Scientist: Which surface of the target does this minibinder cover? The target is a NUDIX hydrolase from Galactobacillus timonensis, possibly just one domain of it.

Target sequence: MIESSCVYLIQDGKWLFLERNRKKNDLNHGYWIGIGGKKEAGETIRECALREVKEETGLEVKDLQFQGRVYFRQDAYREVISVYTASLWTGSVQQDPEGTLGWIREEDVMKLHLWPGDRIFLERMLKKDVPFFYHMVYDAQGQLVEVKELQAEGEL

Starting binder sequence: MKKLTKEQREELALAADSLIKDFEKGIGDQFKNKDKETILRYAKAYLSTANNLLEAYMQTKDPEYYKKAIKLLEITRKTLEAAEKK

This is the structural model for those sequences.
Amino acid sequence: MIESSCVYLIQDGKWLFLERNRKKNDLNHGYWIGIGGKKEAGETIRECALREVKEETGLEVKDLQFQGRVYFRQDAYREVISVYTASLWTGSVQQDPEGTLGWIREEDVMKLHLWPGDRIFLERMLKKDVPFFYHMVYDAQGQLVEVKELQAEGEL
Amino acid sequence: MKKLTKEQREELALAADSLIKDFEKGIGDQFKNKDKETILRYAKAYLSTANNLLEAYMQTKDPEYYKKAIKLLEITRKTLEAAEKK
């Protein structure tokens, strides 16, 4: 089971997103996603979230807040994604001039090119209706074919 | 009021401990070089976390949530006092 983190930094009504536009072979190519990545050996998922934000933005987050978890499946690929927000950090955003990171106004988040599953849990987050625990299945064409909200941790 | 899961309460406790530790490391000088708006952002985070801890206490009656909430409320008050001096 692959474990990963996904973090949305929020300040002044704007959310920091990562636009995936550099690799042709990237499953996320053309999509806007939160800041995150796969957990490494010897770290917790919270430590992973902090490390990934530091690596991608240069920021040291102070107030990581758990929002929910998504058990993701596409064909044989399975991943559990822990979703967080943060609003306090030190440092300044290090942004590639070619537009990898973008501050998106809260009212514009749902206008972004988003994975269908991300759209579902972001809508919950925008309404502050958290935590969420989802099982989500995508088919080989990237269509979301199953969404199940879990009532208790470990219901898969 | 939505019930907090055990996992959410554990994550909340970790977040609270991190904020308390961060504040205690900076006692006296944490906000010296920060503007009022930044200090108010800290206060909002402490207050929001304290509110969530009170919800966890109300749902579980576990006194550790109450103790952490009180600590963060005191931290919030001190942070607001620092913001007012700006």
């Amino acid at each position: 089971m692959i474990e990963s983190s996904c973090v949305y930094l929020i300040q002044d009504g704007k959310w920091l997103f990562l636009e995936r536009n550099r690799k042709k072979n990237d499953l996320n190519h053309g999509y806007w996603i939160g800041i995150g990545g796969k957990k490494e050996a010897g770290e917790t998922i919270r430590e992973c979230a902090l490390r990934e934000v530091k690596e991608e933005t240069g920021l040291e987050v102070k107030d990581l807040q758990f929002q929910g978890r998504v058990y993701f499946r596409q064909d044989a690929y399975r991943e559990v994604i822990s979703v967080y927000t943060a609003s306090l950090w030190t440092g300044s955003v290090q942004q590639d001039p070619e537009g990898t990171l973008g501050w998106i106004r809260e009212e514009d988040v749902m206008k972004l090119h988003l994975w269908p599953g991300d759209r579902i849990f972001l809508e919950r987050m925008l309404k502050k209706d958290v935590p969420f625990f989802y099982h989500m299945v995508y088919d080989a064409q990237g269509q979301l074919v199953e969404v199940k909200e879990l009532q208790a941790e470990g219901e898969l | 009021m939505k019930k907090l899961t055990k996992e959410q309460r554990e994550e909340l406790a970790l977040a609270a401990d991190s904020l308390i530790k961060d504040f205690e490391k900076g006692i006296g000088d944490q906000f010296k070089n920060k503007d009022k708006e930044t200090i108010l952002r800290y206060a909002k985070a402490y207050l929001s976390t304290a509110n969530n801890l009170l919800e966890a206490y109300m749902q579980t009656k576990d006194p550790e949530y109450y103790k952490k909430a009180i600590k963060l409320l005191e931290i919030t008050r001190k942070t607001l006092e620092a913001a007012e001096k700006k």

Colleague: It covers a patch of strands and loops with a helix alongside. The target's F66, Y84, L88 and P131 offer nonpolar surface there, among charged residues such as D12, R46, K62, D63 and R69. The binder meets them mainly with its first two helices. Every structure and outcome we discuss is computed, not measured.

Scientist: Each round changes the incumbent, the best design so far. What happens with L19V, in the binder's first helix?

Colleague: Predicted binding is far weaker. L19 rests against the target's loop residue D63, whereas the valine variant has no reliable placement on the target. Valine is shorter and branches next to the backbone, so it may fail to fill the same space.

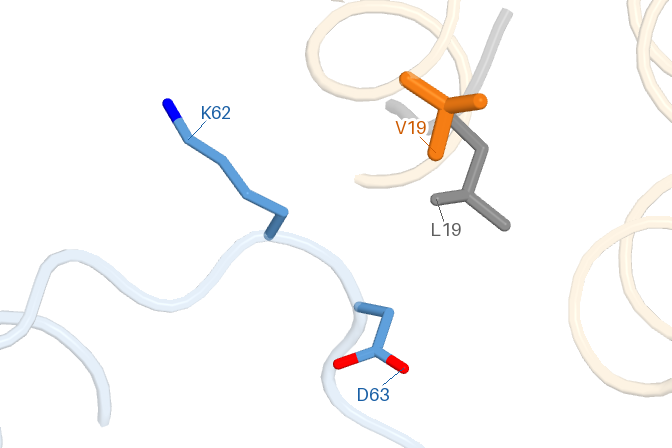
L19V near the target's K62 and D63, with the old side chain gray, the new one orange and target residues blue, as in all the close-ups. Throughout, dashed lines are the polar contacts of just the one model drawn; the text counts only contacts that most of the models share.

Scientist: And A13M, in the same helix?

Colleague: It ranks about the same. Neither alanine nor the longer methionine keeps a contact with the target, so the added bulk seems to go unused.

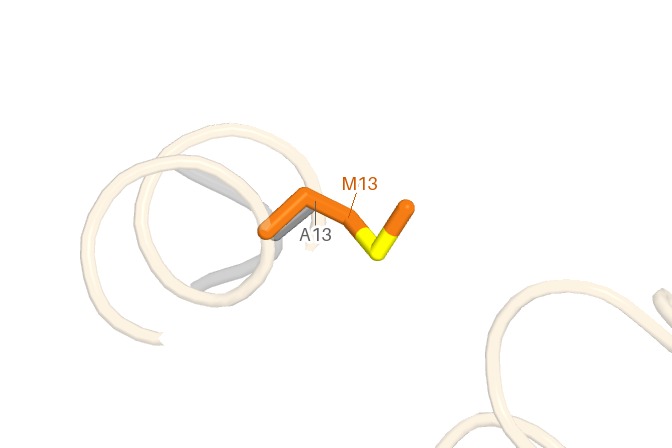
A13M, with no target residue close enough to draw.

Scientist: What about K34M, in a binder loop?

Colleague: Predicted affinity is essentially unchanged. The substitution removes a positive charge, but neither side chain engages the target consistently. The starting design remains the incumbent.

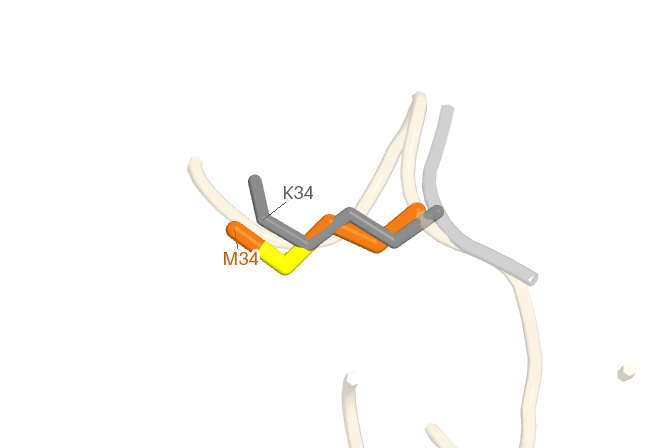
K34M, with no target residue within drawing range.

Scientist: How does Q59K fare, in the second helix?

Colleague: Predicted binding is stronger, and this becomes the incumbent. Neither glutamine nor lysine makes a lasting contact with the target. Elsewhere, the binder's Y42 now leans on the target's K62, but the contacts do not reveal how the substitution helps.

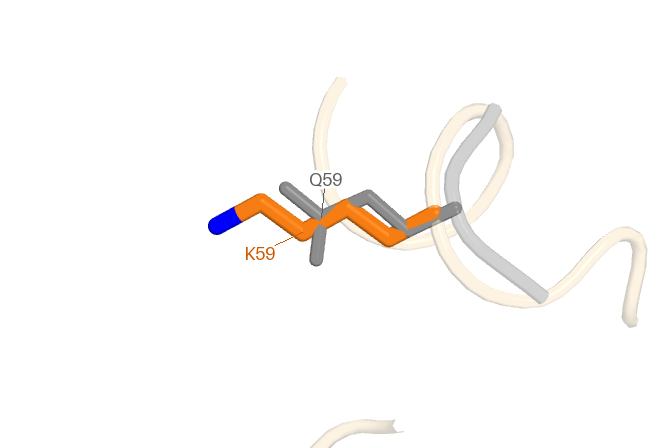
Q59K, with no target residue near enough to show.

Scientist: Staying in that helix, what does Y42I do?

Colleague: The design is much less likely to bind, by the model. Tyrosine lies against the target's K62 and L88, and with isoleucine no convincing complex emerges. A flat ring can cover both a leucine and the carbon stretch of a lysine, which a compact, branched side chain may not manage.

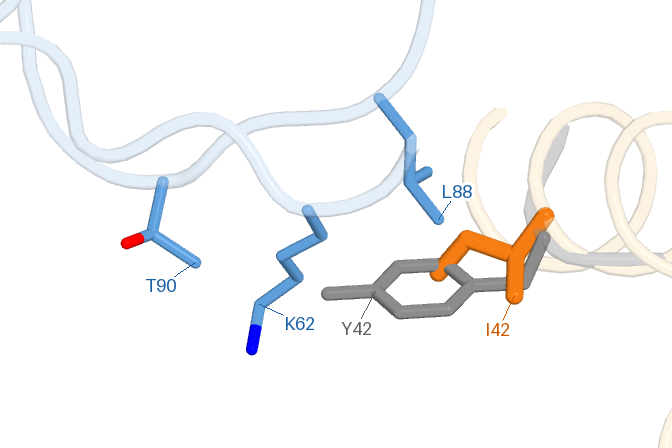
Y42I laid onto the incumbent's pose, beside the target's K62, L88 and T90.

Scientist: Back in the first helix, what about L19I?

Colleague: Predicted affinity falls sharply. Where leucine sits against the target's D63, isoleucine leaves the binder's position uncertain. The two are isomers, so size alone cannot explain it. Like valine, isoleucine branches near the backbone, which may suit both the helix and this contact less well.

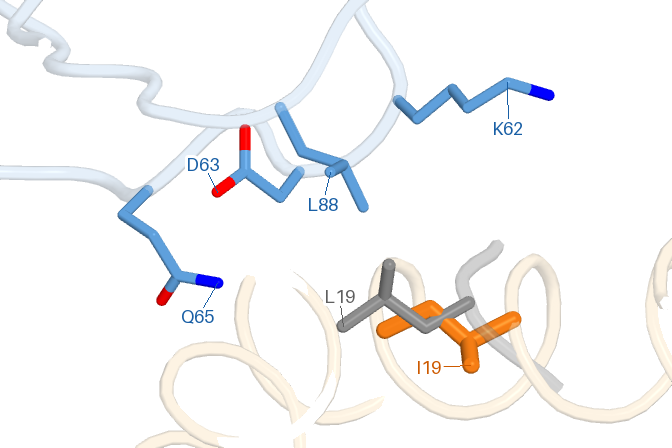
L19I laid onto the incumbent's pose, with the target's K62, D63, Q65 and L88.

Scientist: And an aromatic ring there, with L19Y?

Colleague: That ranks far worse. Leucine's fit against the target's D63 gives way to a complex the model cannot settle on. Tyrosine avoids the early branch, but its long, rigid ring may be too much for the space.

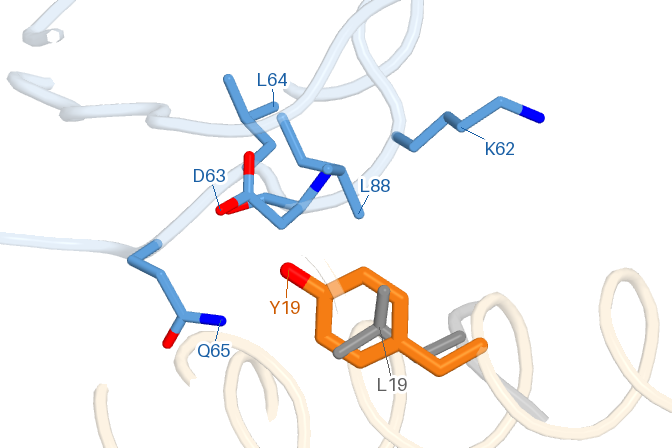
L19Y laid onto the incumbent's pose, with the target's K62, D63, L64, Q65 and L88.

Scientist: What comes of D22G, further along that helix?

Colleague: Predicted binding is much weaker. D22 nestles against the target's K62 and forms a salt bridge with it, while glycine holds no contact. The binder's Y42 also leaves K62, although its A45 picks up the target's L88. Losing the charge pair is a likely cause, and glycine's flexibility may loosen the helix too.

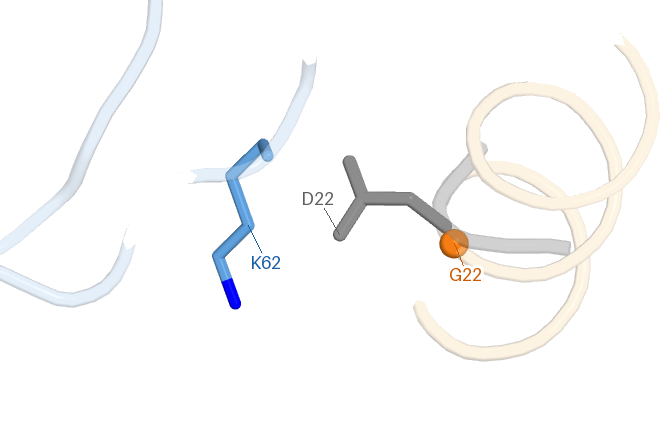
D22G beside the target's K62.

Scientist: How about Y42L?

Colleague: Predicted affinity drops steeply. Tyrosine's contacts with the target's K62 and L88 are replaced by no dependable binding arrangement. Leucine and isoleucine branch differently yet fare alike, which suggests that a hydrophobic side chain alone is not enough here.

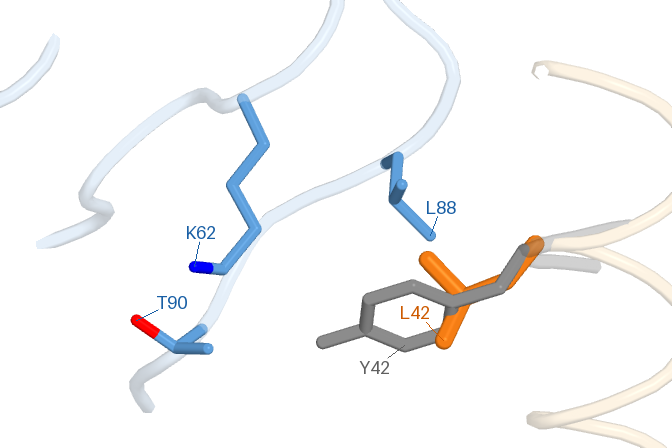
Y42L laid onto the incumbent's pose, near the target's K62, L88 and T90.

Scientist: D22E keeps the negative charge. What is the result?

Colleague: It ranks worse, though by less than the glycine variant. Glutamate retains both the packing and the salt bridge with the target's K62. Again the binder's Y42 loses K62 and its A45 gains L88. I infer that the extra methylene alters the local fit even though the charges still pair.

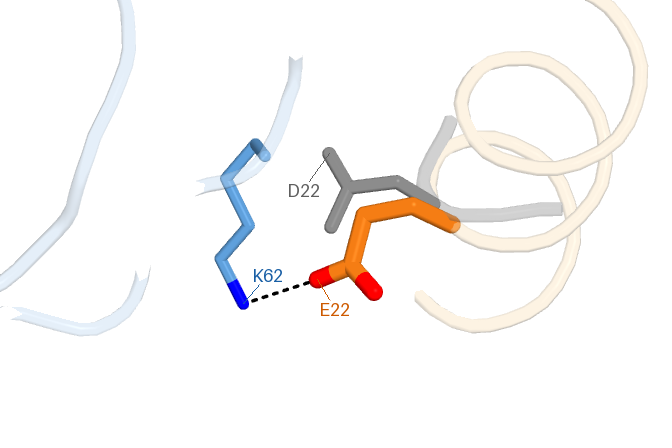
D22E next to the target's K62.

Scientist: And D22A?

Colleague: By the model, it is far less likely to bind. Alanine cannot reproduce aspartate's salt bridge to the target's K62, and the binder finds no trustworthy pose. Since alanine suits helices well, flexibility alone is a poor explanation for the glycine result. The three variants together point to a need for negative charge, best on a short side chain.

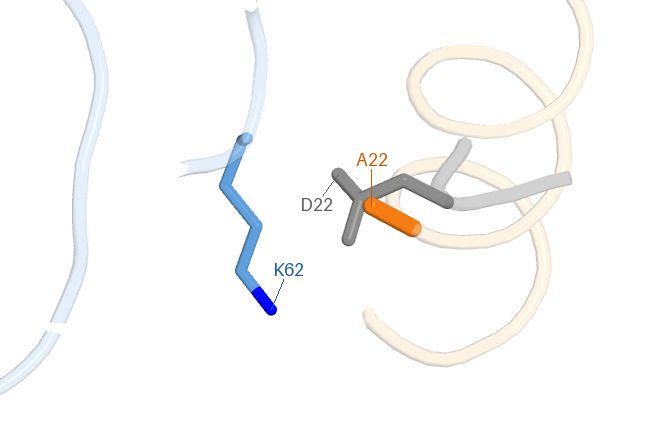
D22A with the target's K62.

Scientist: What does Y42F give?

Colleague: Predicted affinity holds about level. Phenylalanine keeps the contact with the target's L88 but not with K62. The binder shifts, bringing its E7 against the target's F133 and easing its E11 out of packing with R46. Set beside isoleucine and leucine, this suggests that the ring matters and the hydroxyl is dispensable. The incumbent keeps its tyrosine.

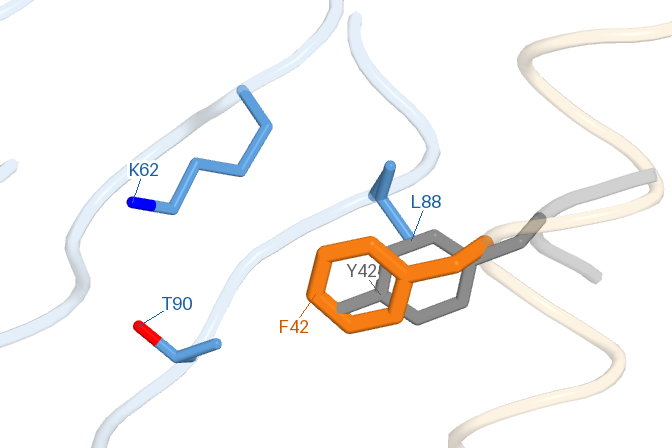
Y42F near the target's K62, L88 and T90.

Scientist: What happens with E11F, in the first helix?

Colleague: Predicted binding weakens. E11 lies against the target's R46, F66 and Y84, forming a salt bridge to R46 and a hydrogen bond to Y84. Phenylalanine can make neither bond, and the binder adopts a different pose, with the ring on the target's Y71 and V80. Despite its aromatic neighbours, the original site appears to favor a carboxylate.

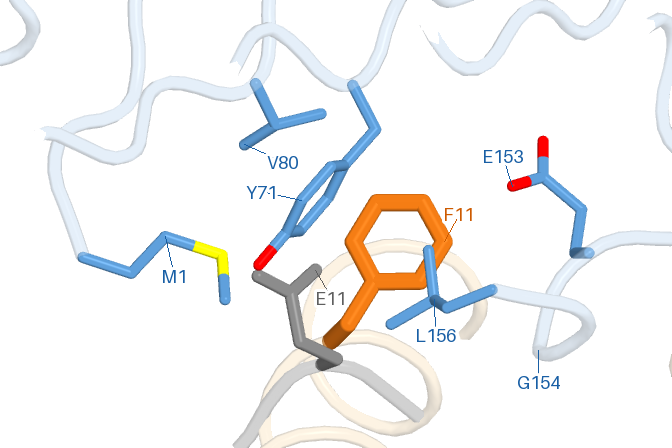
E11F with the old binder laid onto the new pose, showing the target's M1, Y71, V80, E153, G154 and L156.

Scientist: And L19W?

Colleague: The design ranks much worse. Swapping out the leucine that meets the target's D63 again leaves no credible docking arrangement. With smaller, equal-sized and larger replacements all faring poorly, the position seems to depend on leucine's particular shape.

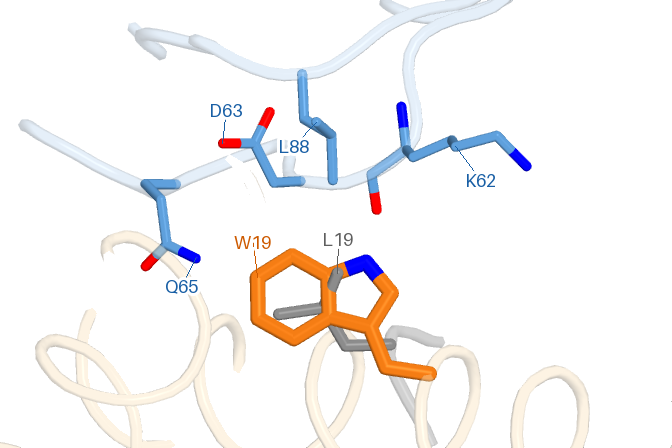
L19W laid onto the incumbent's pose, with the target's K62, D63, Q65 and L88.

Scientist: What about its neighbour, with S18E?

Colleague: Predicted affinity rises, so S18E joins Q59K in the incumbent. Serine only grazes the target's K62, whereas glutamate reaches R46 on the target's helix and forms a salt bridge. That new charge pair plausibly accounts for the gain. The binder's E7 also settles against F133, while its E11 stops packing against R46 and its Y42 leaves K62, so those last contacts seem expendable.

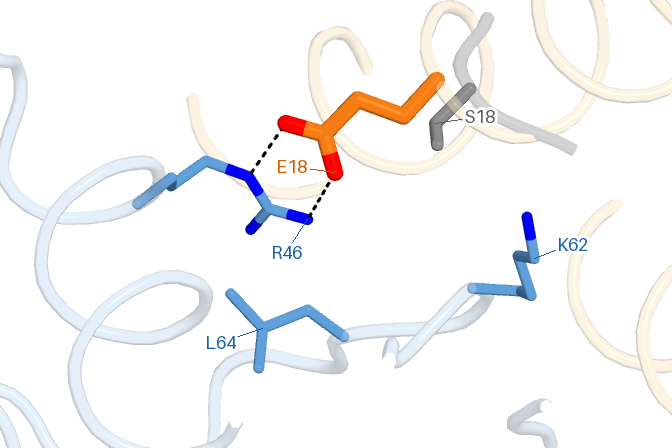
S18E with the target's R46, K62 and L64.

Scientist: How does Q8A turn out, near the start of that helix?

Colleague: It is more likely to bind, by the model, and becomes the incumbent. Glutamine presses on the target's P131, while alanine just brushes P131 and F66. The binder's K2 now lies against D129, makes a backbone-to-backbone hydrogen bond with V130, and is no longer close to the similarly charged R124. A smaller side chain may let this end of the binder seat better.

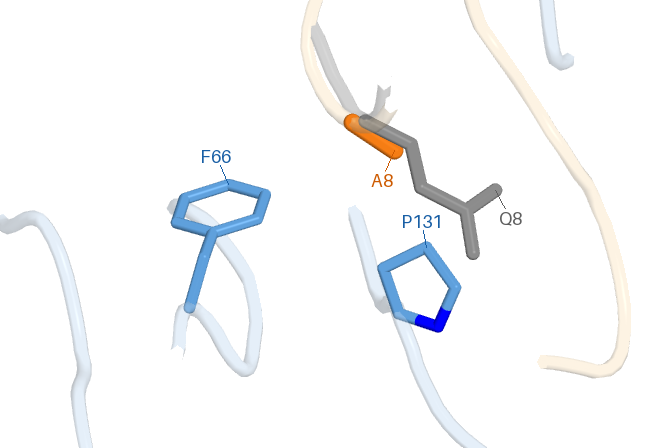
Q8A beside the target's F66 and P131.

Scientist: And L14A?

Colleague: Predicted binding hardly changes. Alanine touches the target's R46, as leucine does. The binder's E11 regains its packing against R46, and its K2 loses packing against D129. Leucine's bulk appears unnecessary here, but trimming it brings no clear gain, so the incumbent stays.

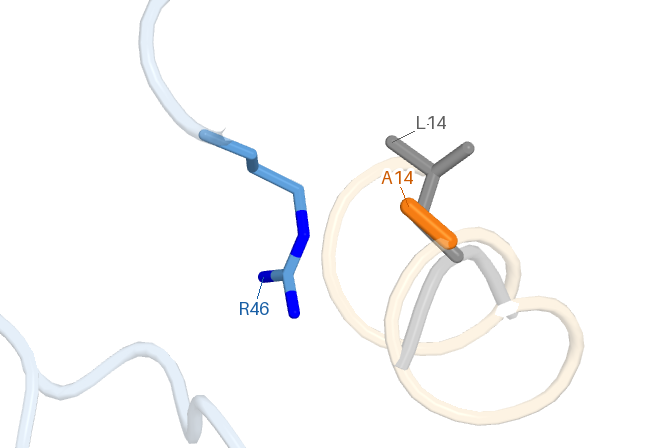
L14A next to the target's R46.

Scientist: Which design comes out best overall?

Colleague: The one carrying Q8A, S18E and Q59K. It ranks far better than the start, and its interface is predicted with confidence.

Final binder sequence: MKKLTKEAREELALAADELIKDFEKGIGDQFKNKDKETILRYAKAYLSTANNLLEAYMKTKDPEYYKKAIKLLEITRKTLEAAEKK

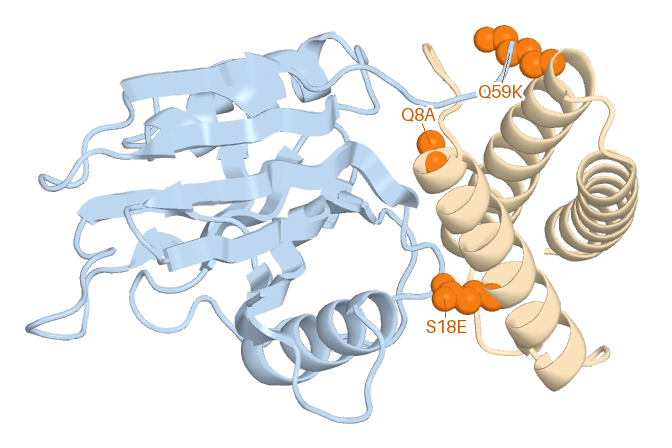
The whole final complex, with the target pale blue, the binder pale orange and the side chains that differ from the start as orange spheres.

Scientist: So what does this target want from a binder?

Colleague: The predictions favor acidic side chains along the first helix, facing the target's basic residues. In the final design, the binder's E7 pairs with R69, E11 with R46 and R69, E18 with R46, and D22 with K62. E11 also hydrogen bonds to Y84. For shape, they favor leucine at binder position 19 against the target's D63, and an aromatic ring, tyrosine or phenylalanine, at 42 against L88.

They also prefer alanine to glutamine at binder position 8, and lysine to glutamine at 59, the latter for reasons that remain unclear. The binder's K2 and R41 form salt bridges with the target's D129 and D12, though no substitution tests them. Binder positions 13, 14 and 34 tolerate the changes tried.

What the predictions disfavor is replacing the binder's L19, even with isoleucine, exchanging the ring at 42 for an aliphatic side chain, putting phenylalanine in place of E11, and removing or lengthening the acidic side chain at 22.